The target is a NusG-like N-terminal domain-containing protein from Flavobacteriales.

Here is its sequence: MNFIKGWYVIYTKSRYEKKTAQVLTEQNFKVYLPLNKTISQWSDRKKKVEKPLFSSYVFIYLETIKDYLRALAIDGVVVFIKFGDRLVRVLDEEINRIKLFLNEFSEVELRGSLEIKVGEKKKITSGPFENYECEIIKIDNKEKICVRIESLKHSILAEMHSYHLI

And here is the starting minibinder: GPALEEFRDVLAFLSRKARRTMRNSDDVEEVRMVVDEVRDLGKEHFEMIAEKYNVSDDIRAELKALLDRFIKDLDEAFAAYEASQQ

Co-folded model of the target and the binder:
């Protein structure tokens, strides 16, 4: 019986994503908590705020079944996410795409992938993503960049206001 | 043997996870999610351990008896927890 090492998805208690990720990191787990950057008005100034993009989800890299059980014992960890009877495993490439996307875009949207029609593939012509192929979709008369995370059956959308496409 | 020892350890761990959650949470849905997860993990580890050690039919029956008792105790504990939240 071979445990498949890779990225798995922890379900946490609501609003405990940051604390749970911190505890797991302190226990020497490799974790990733995707954060959506937003700007909120506070009194007489604006403040950057980072909120979990996937509510209640923390990604964790596991190598062994013992590490899986050890993670399950940590406060804040409720269960691992499954589709049907199978633990959801997220590809390294998908994790890296989320990281790159969130590094470049703020105030992104999360949508179920079945809610979004296939868009047009285009190449970005400038900036840190130059020469990356991206999917462009139209929603409410606006073009948005779409990154699909097939393992989670979700897509991340961002507005196109800073990029040139071919 | 080693199969039984390993499975008892796994089941003891799973039992502790479920009991801690029942003790510390008043969110019945959160507790139900944990109970369902530990029950599934018990079943999954039964099969994994039986395969890992290529157990005899006799040892497999002993593992199954441990699993059945674990599931029964787990479900009784959750029923009591659920009743206490009404």
């Amino acid at each position: 019986m071979n445990f498949i090492k890779g990225w798995y998805v922890i379900y946490t208690k609501s609003r405990y994503e940051k604390k749970t990720a911190q505890v797991l990191t302190e226990q020497n787990f490799k974790v990733y908590l995707p954060l959506n950057k937003t700007i909120s008005q506070w009194s007489d100034r604006k403040k950057k705020v980072e909120k979990p993009l996937f509510s209640s989800y923390v990604f964790i890299y596991l190598e062994t079944i013992k590490d899986y059980l050890r993670a399950l014992a940590i406060d804040g960890v409720v269960v691992f996410i499954k589709f049907g009877d199978r633990l959801v495993r997220v590809l390294d490439e998908e994790i890296n795409r989320i990281k790159l996307f969130l590094n470049e875009f703020s105030e992104v949207e999360l949508r179920g992938s079945l809610e979004i029609k296939v868009g047009e593939k285009k190449k970005i012509t400038s900036g840190p993503f130059e020469n990356y192929e991206c999917e462009i979709i139209k929603i409410d008369n606006k073009e948005k960049i779409c990154v699909r995370i097939e393992s989670l059956k979700h897509s991340i959308l961002a507005e196109m206001h800073s990029y040139h496409l071919i | 043997g080693p199969a039984l020892e390993e499975f008892r350890d796994v089941l003891a761990f799973l039992s502790r996870k479920a009991r801690r959650t029942m003790r510390n949470s008043d969110d019945v849905e959160e507790v139900r999610m944990v109970v369902d997860e530990v029950r599934d993990l018990g079943k999954e580890h039964f099969e994994m351990i039986a395969e890992k050690y290529n157990v005899s039919d006799d040892i497999r029956a002993e593992l199954k008896a441990l699993l059945d008792r674990f599931i029964k105790d787990l479900d009784e504990a959750f029923a009591a927890y659920e009743a206490s939240q009404q």

Every structure and every effect on binding here is computed rather than measured, a judgement drawn from the predicted interface.

We begin on the binder's second helix. Should the binder carry histidine 45 to glutamate, its predicted affinity for the target will fall. The substitution trades a mostly neutral ring for a negative charge, but neither version can be placed reliably on the target, so we have no contacts to explain the drop. The starting design remains the running best.

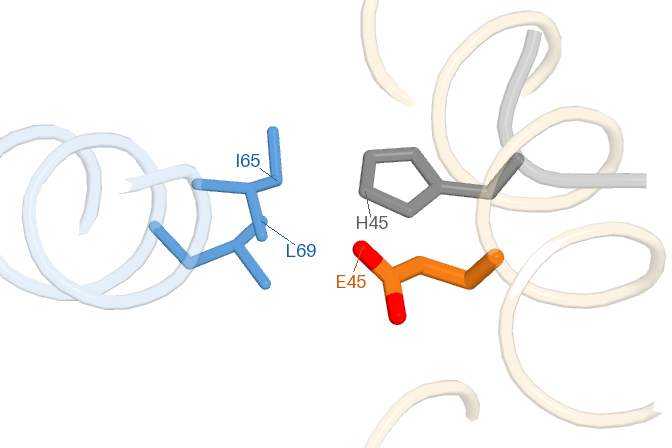
Binder histidine 45 to glutamate, with the old side chain in gray, the new one in orange, and the target's Ile65 and Leu69 in blue. These views use one predicted model apiece and draw its polar contacts as dashes; the discussion ignores those that don't recur across predictions.

Against the running best, the glutamate 37 to glutamine variant wins on predicted affinity. The complex now has a well-defined arrangement, in which Gln37, on the second helix, lies against the target's Val79 and Phe80 and hydrogen-bonds to its Tyr68 and the Phe80 backbone. An amide can donate hydrogen bonds as well as accept them, and it is probably easier to bury here than a charge. We carry Gln37 forward.

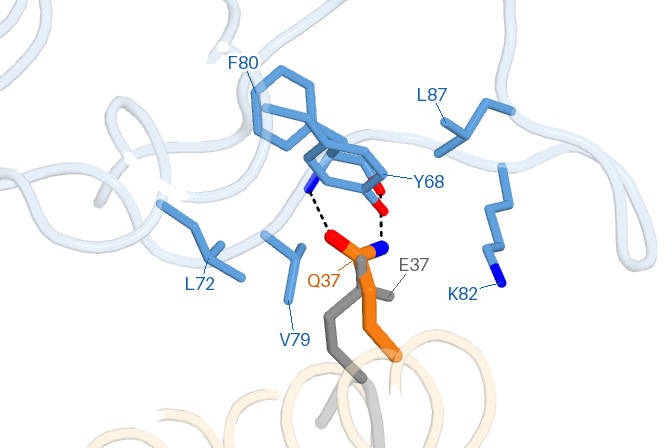
Binder glutamate 37 to glutamine, with the target's Tyr68, Val79 and Phe80.

Under glutamate 30 to leucine, earlier on the same helix, computed affinity holds about steady. Glu30 touches the target's Val78, and leucine reaches its Tyr11 as well. Elsewhere, binder Val10 and Leu14 gain contact with target Leu69, and Gln37 with target Lys82, while binder Met33 loses Tyr11 and Leu41 loses Leu69. The gains and losses may simply cancel, and we keep Glu30.

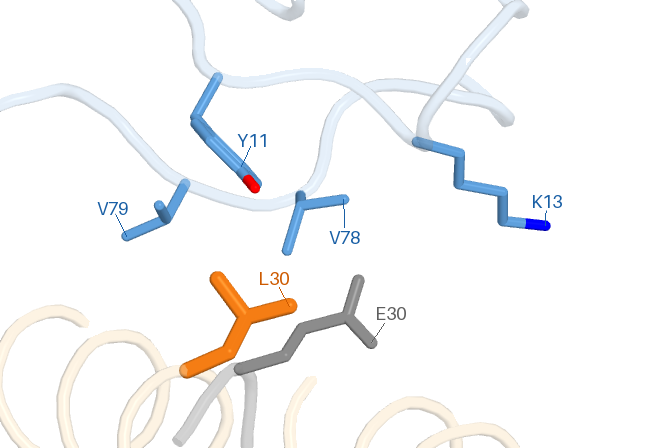
Binder glutamate 30 to leucine, with the target's Tyr11, Lys13 and Val78.

When leucine 14 to glutamine and valine 34 to alanine are introduced together into the running best, modelled binding declines sharply. Leu14, on the first helix, only grazes the target's Leu69, whereas Val34, on the second, rests on the target's Val78 and Val79. The variant has no dependable placement. Losing valine's hydrophobic contact is a plausible cause, but this round cannot separate the two substitutions, and neither is kept.

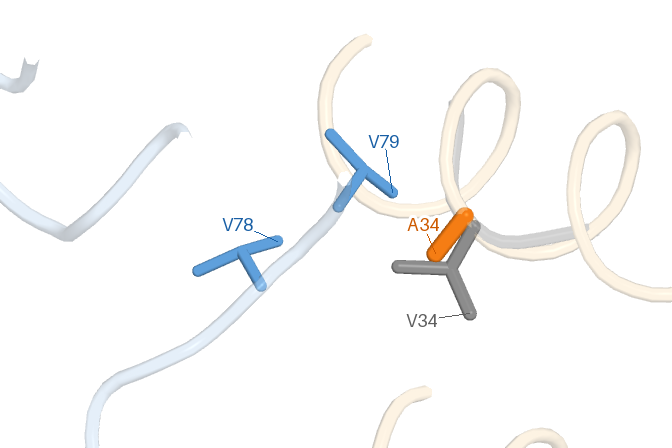
Binder valine 34 to alanine, laid onto the earlier design's pose, with the target's Val78 and Val79.

Should the binder carry lysine 17 to glutamate, its affinity is expected to fall steeply. From the first helix, Lys17 lies along the target's Leu72 and hydrogen-bonds to the backbone at Leu72, Val77 and Val78. Lysine's positive tip suits backbone carbonyl oxygens, which a carboxylate would tend to repel. That may be why the prediction no longer settles on a complex. Lys17 stays.

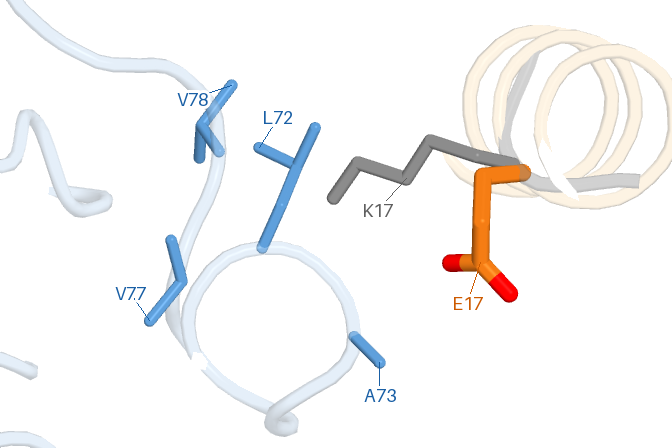
Binder lysine 17 to glutamate, with the target's Leu72, Val77 and Val78.

Against the running best, the glutamine 37 to tryptophan variant loses on predicted affinity. Glutamine hydrogen-bonds to the target's Tyr68 and Phe80 backbone, while with tryptophan the binder's position becomes uncertain. A bulky, rigid ring probably cannot reproduce those two bonds in the same space, so we stay with Gln37.

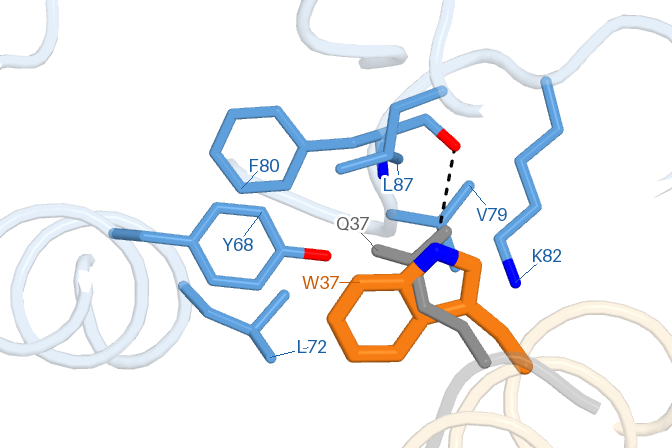
Binder glutamine 37 to tryptophan, with the target's Tyr68, Val79 and Phe80.

Under methionine 33 to isoleucine, computed affinity goes down a long way. Met33 extends from the second helix to the target's Tyr11 and Val79, and the variant yields no trustworthy complex. Both residues are hydrophobic, so shape is the likelier issue: isoleucine is shorter and branches next to the backbone, and it may lack methionine's flexible reach. We keep Met33.

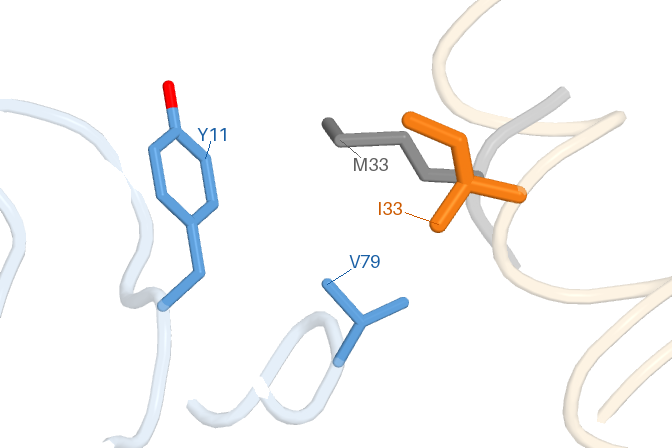
Binder methionine 33 to isoleucine, with the target's Tyr11 and Val79.

When valine 34 to phenylalanine is introduced into the running best, predicted binding declines severely. Valine sits against the target's strand residues Val78 and Val79, and with the ring in its place no clear binding arrangement emerges. Perhaps helix and strand come too close here to admit so large a side chain. Val34 is retained.

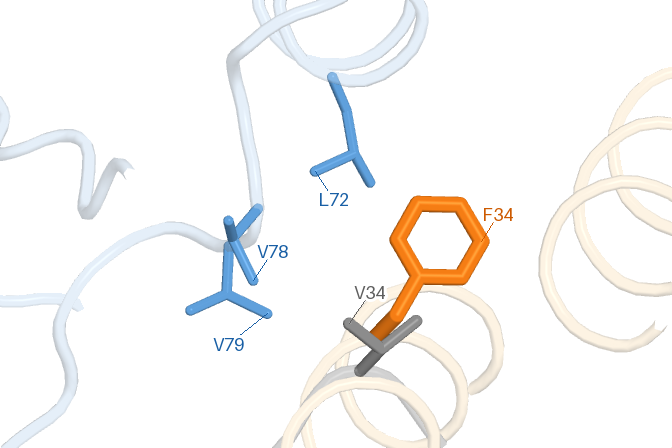
Binder valine 34 to phenylalanine, with the target's Leu72, Val78 and Val79.

Should the binder carry leucine 41 to arginine, its modelled affinity will fall by a wide margin. Leu41, on the second helix, meets Tyr68 and Leu69 on a target helix. The arginine variant cannot be positioned with any certainty, which suggests that a long, positively charged side chain fits poorly on this largely nonpolar patch. The running best is unchanged.

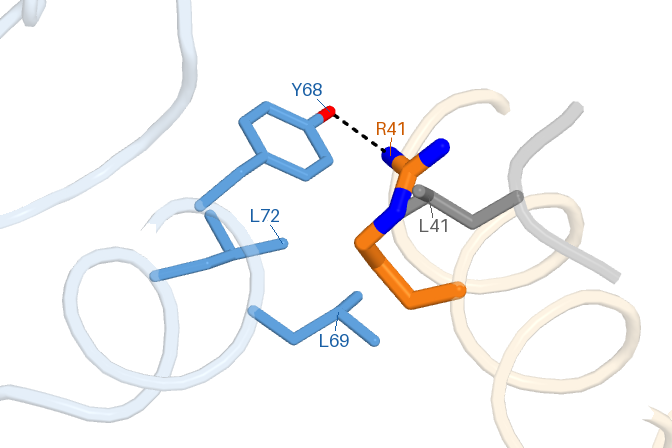
Binder leucine 41 to arginine, with the target's Tyr68, Leu69 and Leu72.

Against the running best, the variant with lysine 17 to tryptophan and glutamine 37 to methionine loses heavily on predicted affinity. Both original residues hydrogen-bond to the target's backbone, and without them the complex is poorly defined. Largely hydrophobic replacements presumably cannot supply those bonds, although we cannot divide the loss between them. Both substitutions are dropped.

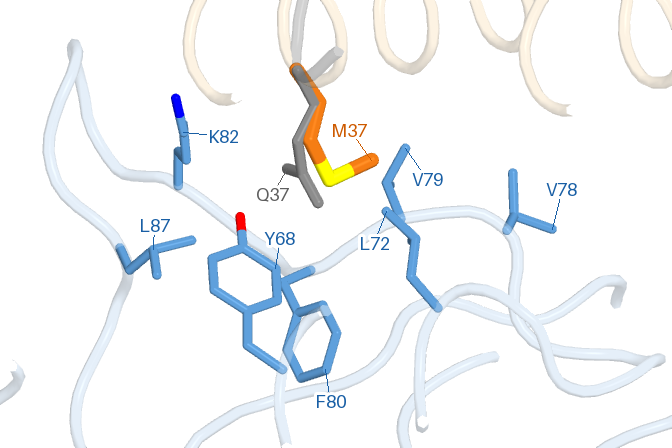
Binder glutamine 37 to methionine, laid onto the earlier design's pose, with the target's Tyr68, Val79 and Phe80.

Under leucine 41 to isoleucine, computed affinity goes up greatly. Leucine touches the target's Tyr68 and Leu69, and isoleucine touches only Tyr68, so the contacts alone do not explain the gain. The two residues are isomers, and moving the branch toward the backbone might let the helix sit more comfortably against the target. Ile41 joins Gln37 in the running best.

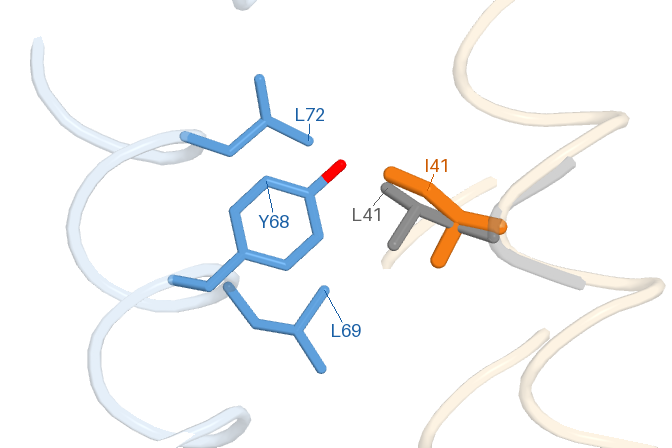
Binder leucine 41 to isoleucine, with the target's Tyr68, Leu69 and Leu72.

When lysine 17 to arginine and glutamate 30 to aspartate are introduced, modelled binding declines sharply. In the running best, Lys17 holds the target's backbone, while Glu30 lies against the target's Val78 and Lys13 and now forms a salt bridge with that lysine. The variant preserves both charges yet has no reliable placement. Geometry therefore seems to matter, whether through arginine's broader tip, aspartate's shorter reach or both. We keep neither.

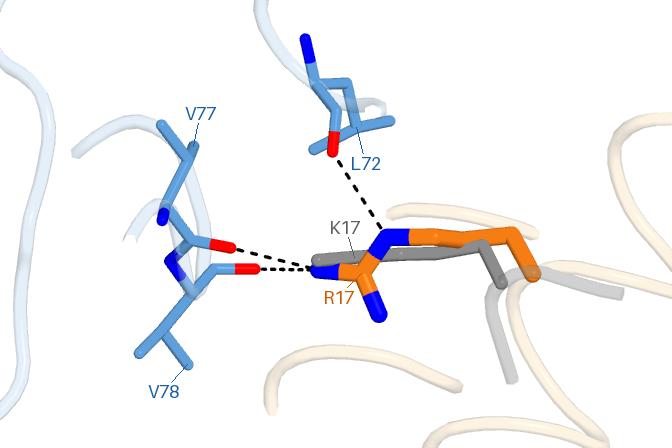
Binder lysine 17 to arginine, with the target's Leu72, Val77 and Val78.

Should the binder carry isoleucine 41 to aspartate, its predicted affinity will hold roughly steady. Aspartate still leans on the target's Tyr68 and adds a hydrogen bond to it, which may offset the cost of bringing a charge into the interface. So this position need not be hydrophobic, and a good fit against Tyr68 may count for more. Ile41 stays in the running best.

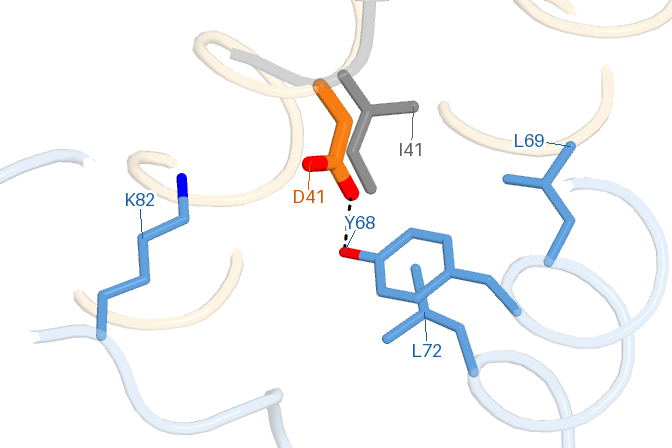
Binder isoleucine 41 to aspartate, with the target's Tyr68, Leu69 and Lys82.

Against the running best, the variant with lysine 17 to arginine and glutamate 51 to aspartate loses by a large margin on computed affinity. Arg17 keeps the backbone hydrogen bonds to the target's Leu72, Val77 and Val78, but no longer lies snugly along Leu72. On the second helix, Glu51 hydrogen-bonds to the backbone of the target's Met1, which Asp51 scarcely reaches. Both variants containing Arg17 fare poorly, which casts suspicion on it, but neither isolates it. The pair is set aside.

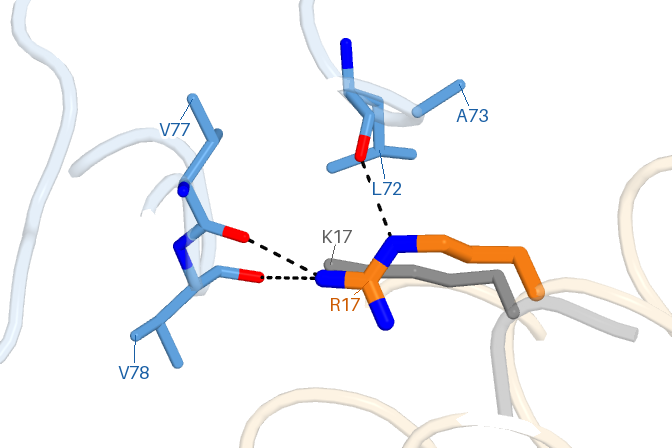
Binder lysine 17 to arginine, with the target's Leu72, Ala73, Val77 and Val78.

Under phenylalanine 13 to methionine and histidine 45 to methionine, predicted affinity goes up. The partners stay the same: position 13, on the first helix, meets the target's Leu69 and Ala73, and position 45 meets its Ile65 and Leu69. Binder Met33 even loses contact with target Val79, so the contacts offer no clear explanation. Flexible methionines may mould better to this hydrophobic surface, though neither can be credited alone. Both are carried forward.

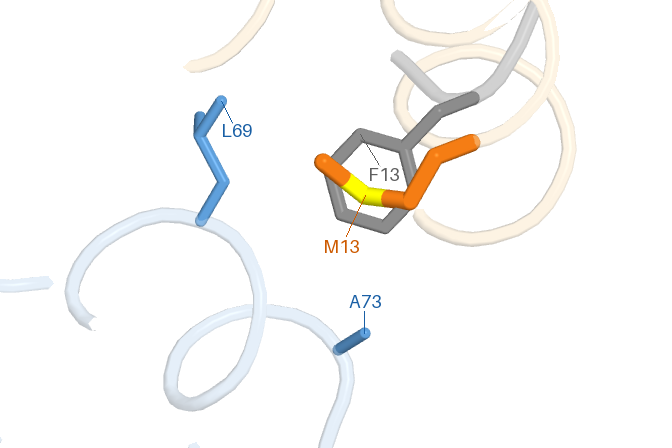
Binder phenylalanine 13 to methionine, with the target's Leu69 and Ala73.

That gives us the best design overall, with Met13, Gln37, Ile41 and Met45. It has a confidently modelled interface and is predicted to bind far better than the starting design.

Here is its sequence: GPALEEFRDVLAMLSRKARRTMRNSDDVEEVRMVVDQVRDIGKEMFEMIAEKYNVSDDIRAELKALLDRFIKDLDEAFAAYEASQQ

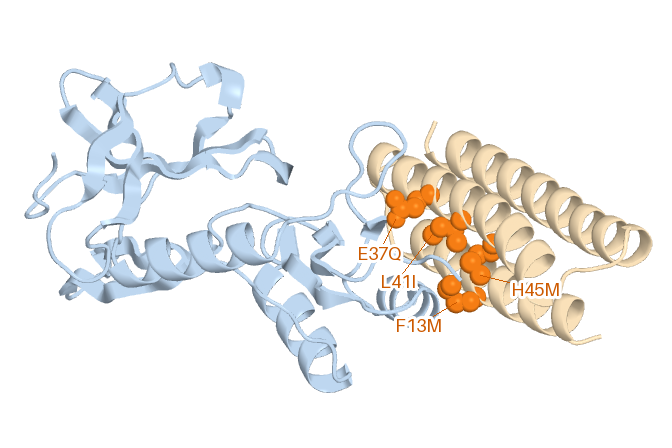
The whole final complex, with the target in pale blue, the binder in pale orange, and the side chains that differ from the start as orange spheres.

So what does this target want from a binder? The predictions favor two polar anchors that engage its backbone: lysine at binder position 17, reaching the target's Leu72, Val77 and Val78, and glutamine at 37, reaching its Phe80. Around them, they favor carefully sized side chains, with valine at 34 against the target's strand, methionine at 33 against its Tyr11, and isoleucine at 41 against its Tyr68, where aspartate does about as well. Methionines at 13 and 45, taken as a pair, suit the hydrophobic helix surface around the target's Leu69. The model also shows salt bridges from binder Arg20, Glu30 and Asp40 to target Asp75, Lys13 and Lys82, respectively, though no round isolates their worth.

The predictions argue against glutamate at 17, 37 or 45, large rings at 34 or 37, isoleucine at 33 and arginine at 41. They also advise care with substitutions that look conservative, because here even the step from leucine to isoleucine makes a large difference to predicted affinity.